The surface this binder covers is a mostly helical patch of an odorant binding protein from Calliphora, with adjoining loops and a mix of hydrophobic and acidic side chains. All structures and binding effects here are computed, not measured.

Target: MNLLPKLLICFTIIALSYADEDGMSVKDIAEALISFGEDCDPKPEEEHIIEVVKNVPDAQYTSKCFRHCLMVQFEIIQEGSQVMDKEKTLDMMGSMFSDRKDDLGEIIDECNSKNEAIAEKCENAHAHGMCMLDLMKERGFDIPDLKDE

Starting 93-residue minibinder: DWKKILKKYKEFEKILKEMKKGKASPEELLKKAKKLAKKVLKELKKKKKNGGGNGPPKKEEIKMLAFIAFMLIMRIQILQAKIKKERRRRRRQ

Predicted complex (target, then binder):
Amino acid sequence: MNLLPKLLICFTIIALSYADEDGMSVKDIAEALISFGEDCDPKPEEEHIIEVVKNVPDAQYTSKCFRHCLMVQFEIIQEGSQVMDKEKTLDMMGSMFSDRKDDLGEIIDECNSKNEAIAEKCENAHAHGMCMLDLMKERGFDIPDLKDE
Amino acid sequence: DWKKILKKYKEFEKILKEMKKGKASPEELLKKAKKLAKKVLKELKKKKKNGGGNGPPKKEEIKMLAFIAFMLIMRIQILQAKIKKERRRRRRQ
Repeated sequence: MNLLPKLLICFTIIALSYADEDGMSVKDIAEALISFGEDCDPKPEEEHIIEVVKNVPDAQYTSKCFRHCLMVQFEIIQEGSQVMDKEKTLDMMGSMFSDRKDDLGEIIDECNSKNEAIAEKCENAHAHGMCMLDLMKERGFDIPDLKDE
Repeated sequence: DWKKILKKYKEFEKILKEMKKGKASPEELLKKAKKLAKKVLKELKKKKKNGGGNGPPKKEEIKMLAFIAFMLIMRIQILQAKIKKERRRRRRQ
């Protein structure tokens, strides 16, 4: 039973960057994620889940809360915390960006520093998601550009 | 039920091992992975519908199947991004 903890850690941040191509649609991803929303408060609708998948900057509050709920379920952030668990987040992302672990560590530290003062959990989670995406783009991470195709 | 979910995850791991060993082209492995992900998503959809019939659905089974589907999609995206980058590199020669 050692697969579940490793599997749970890997997917929150990467999923938030995911985009549709070649028969794997945004709706297919949302269908997979909506089951995690059933225990969330407020409970997300499909439109909120899609906003998280697409990383919409002006997301609805319920979408921000769903991101937090996902981050807790995937152990990226502990309930009540304003900062991401660096070790668990880096373990997860290191397998995908193994030559960029030092950059990822710096990005996680910077996002934690910028967002630790945001006390409201839903806004905090949204800020972390946007911060991670923006800094990874700025540092030249290979993020799929499926929008152009 | 857990046996079926674990079997699908093992099929995915086999696909990844074949890719690392170079036994099949990345494009062929991408097709196999997408086909597996579609099967998992179809089963997830069926389980959610049957949960509306008699008795509550088993939430842990649905979440595990959803997690496996999500994992497959993420690894497909990584493989697809690698294939696209290689195609662009070859075109630029």

Each round modifies the current lead and is compared with it. Round 1 pairs p.Leu44Val in helix 2 with p.Met74Gln in helix 3. Leu44 grazes target Glu31, Ala32 and Ser35, while Met74 rests on target Phe11 and Ala15. The predicted effect on binding: unfavorable. The variant cannot be placed reliably; a polar amide may suit that greasy spot poorly, but either swap could be responsible.

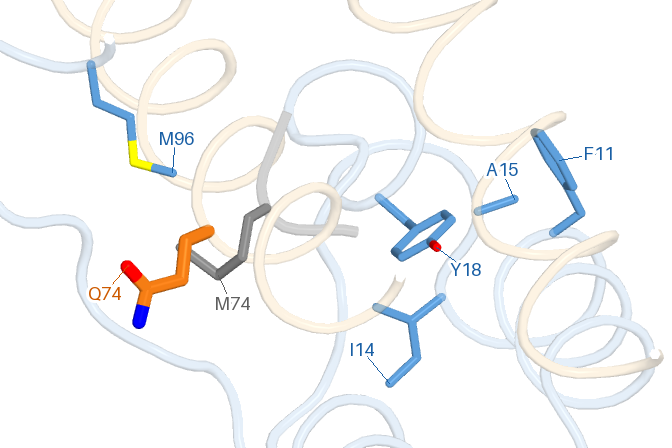
p.Met74Gln near target Phe11 and Ala15, with the old side chain gray, the new one orange and target residues blue. Throughout, dashed lines are the polar contacts of just the one model drawn; the discussion ignores those that don't recur across predictions.

Round 2 tries p.Met74Trp with p.Lys84Arg, replacing the same methionine and a lysine salt-bridged to target Glu149. Should these swaps be made, recognition is predicted to deteriorate. No dependable pose emerges. Arginine keeps the charge, which makes the bulky indole a tempting but unproven suspect.

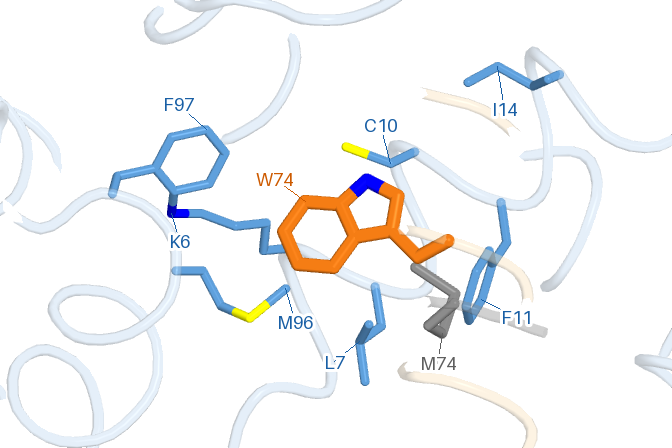
p.Met74Trp near target Leu7, Phe11 and Met96.

Round 3 combines p.Ile62Val and p.Ile78Tyr in helix 3. Ile62 skims target Ser35, and Ile78 lies against target Met96. Once they are introduced, the modelled interaction persists essentially unaltered. Val62 still skims Ser35, and Tyr78 reaches target Phe97 as well as Met96, to no evident benefit. Neither is kept.

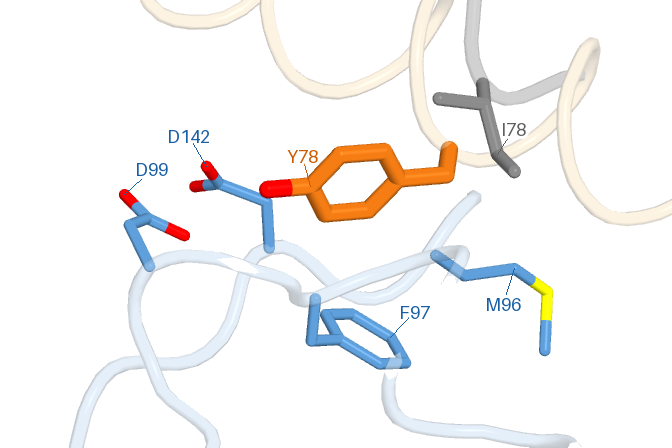
p.Ile78Tyr beside target Met96 and Phe97.

Round 4 makes p.Ala66Leu and p.Met74Phe. Ala66, also in helix 3, sits against target Ala32, and Met74 against target Phe11 and Ala15. Predicted binding afterward is much weaker, with no trustworthy pose. Both swaps add bulk to the contact face, so crowding is plausible.

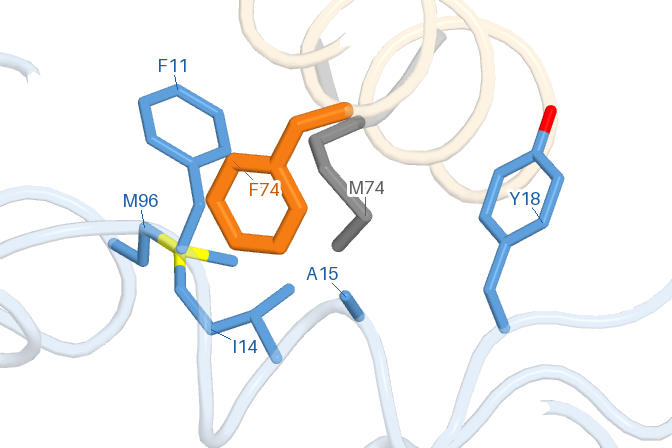
p.Met74Phe superimposed on the earlier design's pose, near target Phe11 and Ala15.

Round 5 brings p.Lys63Glu and p.Lys85Thr, at helix 3 lysines that form salt bridges with target Asp39 and Asp142, respectively. The computed verdict: unfavorable. The pose is uncertain, but neither replacement can keep its bridge, and Glu63 might repel Asp39.

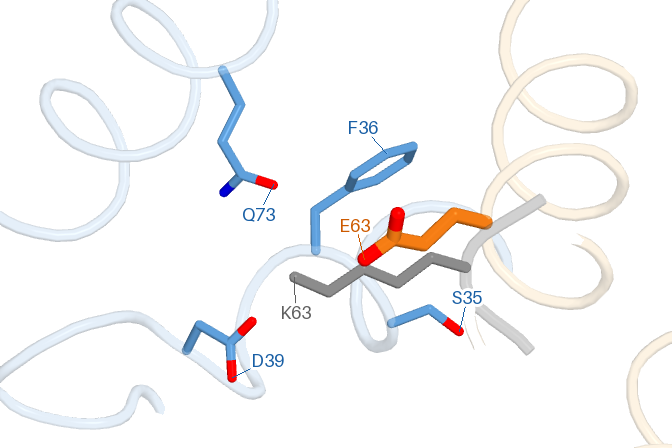
p.Lys63Glu near target Asp39 and Gln73.

Round 6 tests p.Lys45Gln alone, where helix 2 leans on target Glu31. Should it be made, recognition is expected to continue much as before. Gln45 keeps the contact and hydrogen-bonds to Glu31, while binder Arg75 picks up target Met96. A neutral polar group seems adequate here, but the starting design remains the current lead.

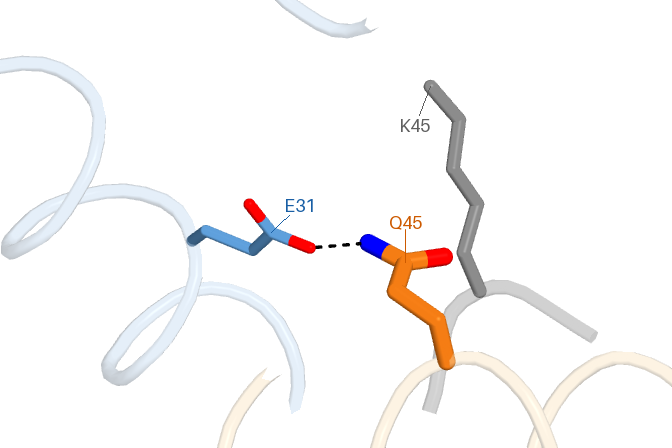
p.Lys45Gln beside target Glu31.

Round 7 joins p.Lys31Arg in helix 2 to p.Gln80Val in helix 3. Binder Lys31 has no stable target contact, and Gln80 only brushes target Asp22. Once both are in, the predicted interaction strengthens greatly, and this becomes the current lead. Val80 packs against Asp22, while Arg31 still has no steady partner. Binder Lys34, Leu41 and Arg75 gain contacts with target Met24, Ala32 and Met96, respectively. The compact valine may let the helices settle closer, though its contribution is not isolated.

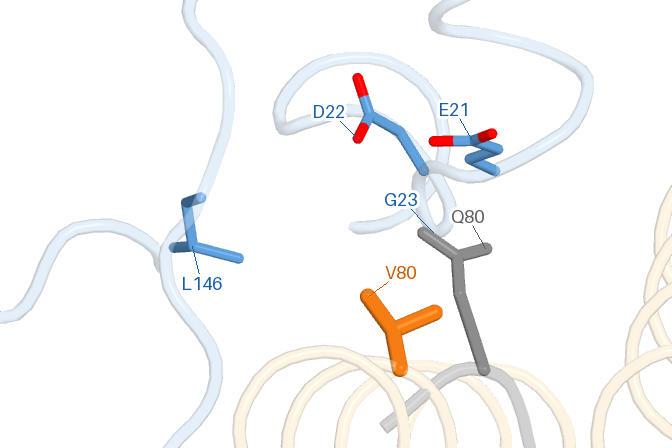
p.Gln80Val near target Glu21, Asp22 and Gly23.

Round 8 tries p.Lys20Arg and p.Phe67Met. Lys20 in helix 1 makes no lasting target contact, and Phe67 in helix 3 meets target Phe74. Modelled binding after these swaps is about the same, and neither is retained. Met67 touches target Phe36 and Phe74, but binder Phe70 and Met71 lose target Met92, and binder Gln77 loses its packing against target Met24. Gains and losses may cancel.

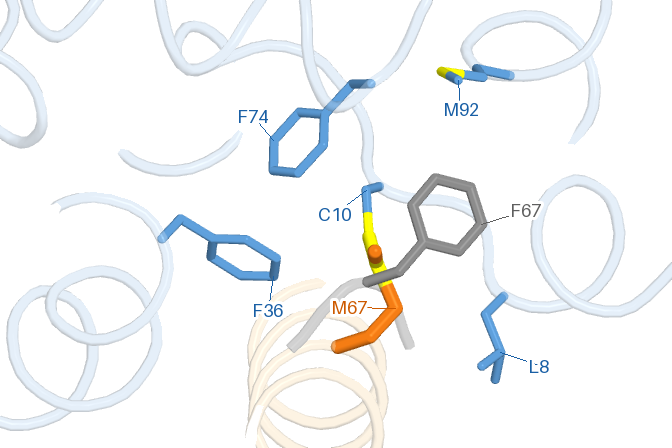
p.Phe67Met among target Phe36, Phe74 and Met92.

Round 9 is p.Lys58Gly, at an early helix 3 position with no regular target partner. The prediction: unfavorable. Gly58 has no partner either; binder Lys38 gains a salt bridge to target Asp28, and binder Met71 loses target Met96. The contacts give no clear explanation, though glycine might loosen the start of the helix.

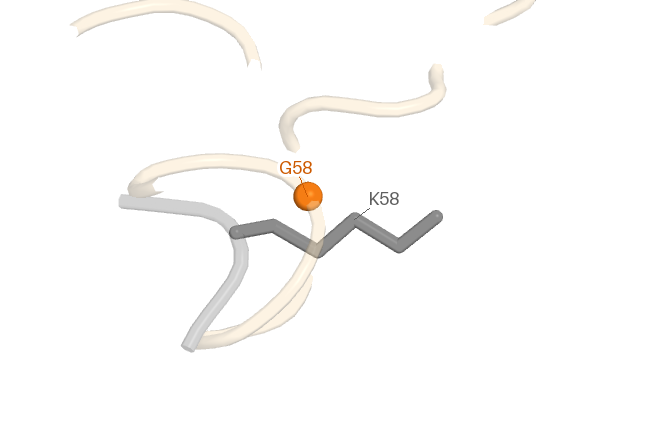
p.Lys58Gly, with no target residue near enough to draw.

Round 10 combines p.Phe70Arg and p.Lys84Arg in helix 3. Phe70 nestles among target Ile29, Leu33, Phe74 and Met92, while Lys84 now just grazes target Asp22. Should both be made, predicted recognition will deteriorate sharply. No reliable pose results. Putting a charge into a hydrophobic cluster is the likeliest problem, although p.Lys84Arg also featured in the round 2 setback and cannot be cleared.

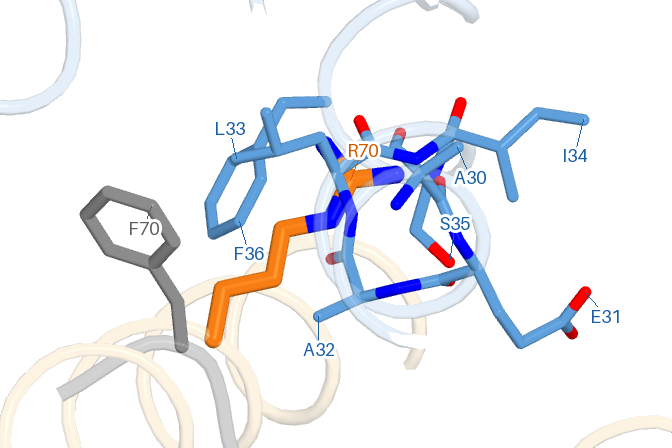
p.Phe70Arg superimposed on the earlier design's pose, near target Ala32, Leu33 and Phe36.

Round 11 makes p.Lys34His and p.Ala66Arg. Lys34 in helix 2 hydrogen-bonds to the backbone of target Asp22 and lies on target Met24, and Ala66 now meets target Phe36. Once these are introduced, the computed interaction weakens greatly. His34 touches target Gly23 and Met24 without that hydrogen bond. Arg66 keeps Phe36, bonds to the backbone of target Ser35 and forms salt bridges with target Glu38 and Asp39. However, the binder shifts: its Lys59 loses Asp39, its Leu41 loses target Glu31, and its Lys48 trades Glu31 for Glu38. The new contacts may come at the expense of the overall fit.

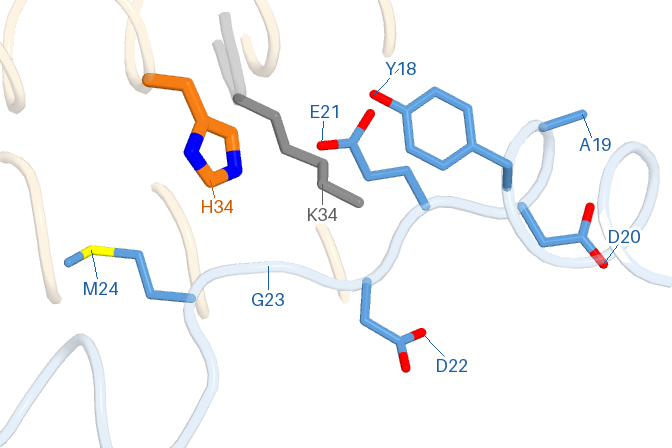
p.Lys34His near target Asp22, Gly23 and Met24.

Round 12 pairs p.Ala66Gly with p.Ala81Val, at helix 3 alanines resting on target Phe36 and Asp142, respectively. Predicted binding afterward is stronger, so both join the current lead. Gly66 makes only glancing contact with target Ala32 and Phe36, while Val81 covers target Pro144 as well as Asp142. Extra packing at 81, extra room at 66, or both could explain it.

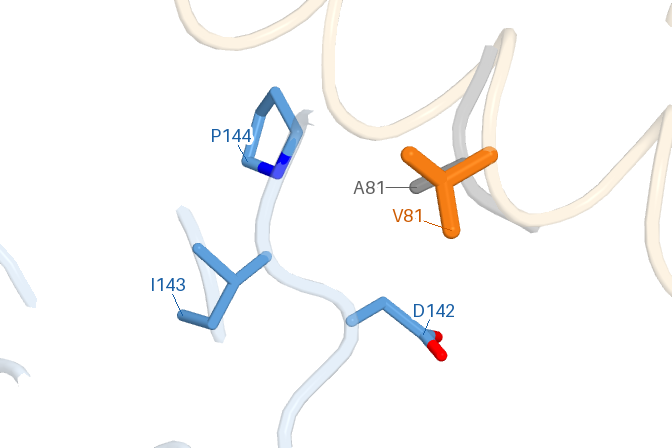
p.Ala81Val beside target Asp142, Ile143 and Pro144.

Round 13 tests p.Gln77Asn in helix 3. Gln77 contacts target Gly23, Met24, Pro144 and Leu146 and hydrogen-bonds to the Met24 backbone. The modelled effect: favorable, and the swap is carried forward. Asn77 keeps that bond and the Gly23 and Pro144 contacts, while binder Ala37 loses Met24. Since packing is reduced, perhaps the shorter amide holds the bond with better geometry or less flexibility.

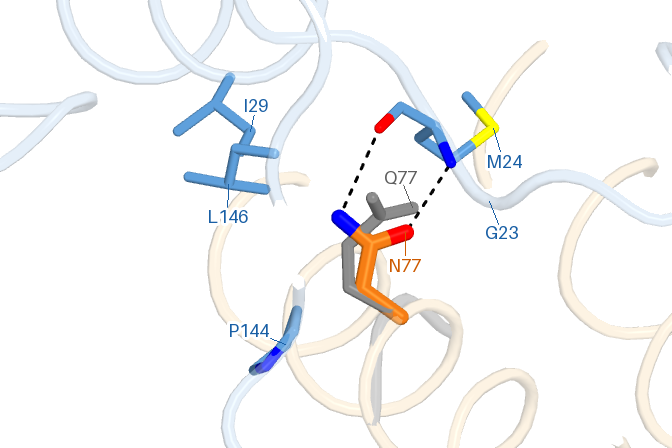
p.Gln77Asn near target Gly23, Met24 and Pro144.

Round 14 tries p.Leu16Tyr in helix 1, where leucine has no consistent target contact. With this swap, recognition is expected to continue about unchanged. Tyr16 just reaches target Ser98, and binder Lys82 exchanges packing against target Asp142 for a salt bridge with target Asp99. The position seems peripheral, and the swap is dropped.

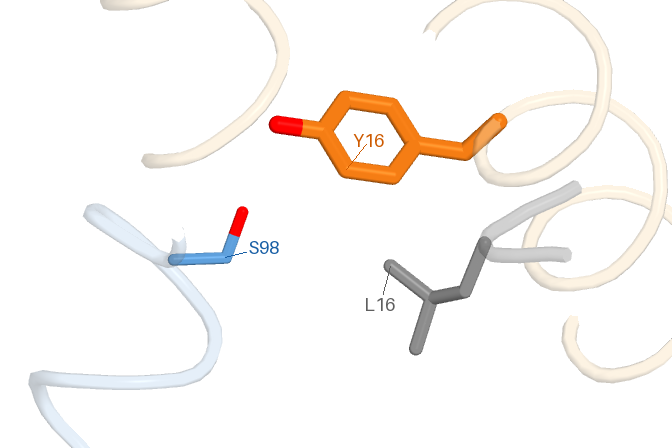
p.Leu16Tyr near target Ser98.

Round 15 makes p.Lys45Arg, at a lysine now salt-bridged to target Glu31. Once it is introduced, the predicted interaction stays roughly as it was, so lysine remains. Arg45 keeps the bridge and adds packing against Glu31, while binder Met71 loses target Met96. Together with round 6, this suggests that several long polar side chains serve here.

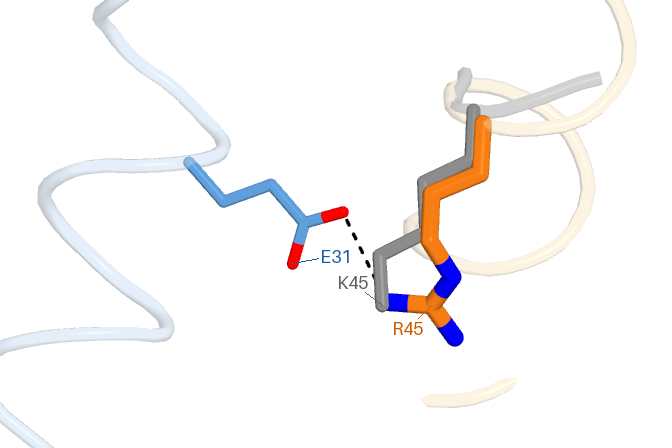
p.Lys45Arg beside target Glu31.

The best design overall comes from round 13 and carries p.Lys31Arg, p.Ala66Gly, p.Gln77Asn, p.Gln80Val and p.Ala81Val. It is predicted to bind far better than the start, with a confidently modelled interface.

Its sequence: DWKKILKKYKEFEKILKEMKKGKASPEELLRKAKKLAKKVLKELKKKKKNGGGNGPPKKEEIKMLGFIAFMLIMRINILVVKIKKERRRRRRQ

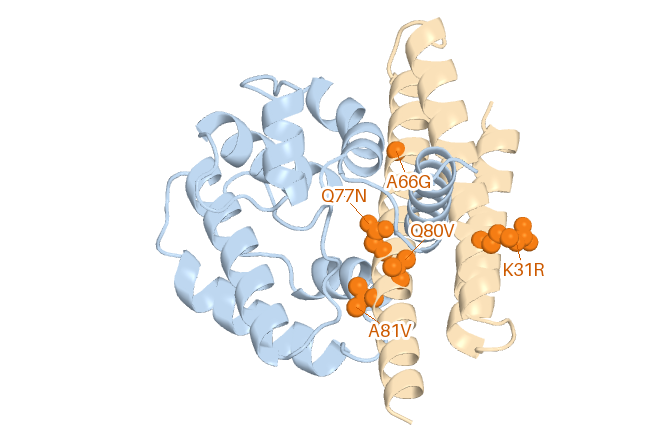
The whole final complex, with the target pale blue, the binder pale orange and side chains that differ from the start as orange spheres.

The predictions favor a hydrophobic face on binder helix 3: Phe70 among target Ile29, Leu33, Phe74 and Met92, phenylalanine or methionine at 67, and Met71, Met74 and Ile78 around target Met96. Helix 2 adds Leu41 against target Ala32 and Lys34 at the target's Asp22 backbone. Around this core, binder Lys59 and Lys63 pair with target Asp39, Lys85 with target Asp142, and Arg87 with target Glu21, while position 45 accepts lysine, arginine or glutamine.

The clearest single preference is asparagine at binder position 77, bonded to the target's Met24 backbone. On the evidence of paired swaps, the predictions also favor valines at 80 and 81 and a very small residue at 66. They argue against glycine at 58 and, again from paired swaps, against bulk at 66, a charge at 70, an aromatic or glutamine at 74, and giving up the positive charges at 63 and 85.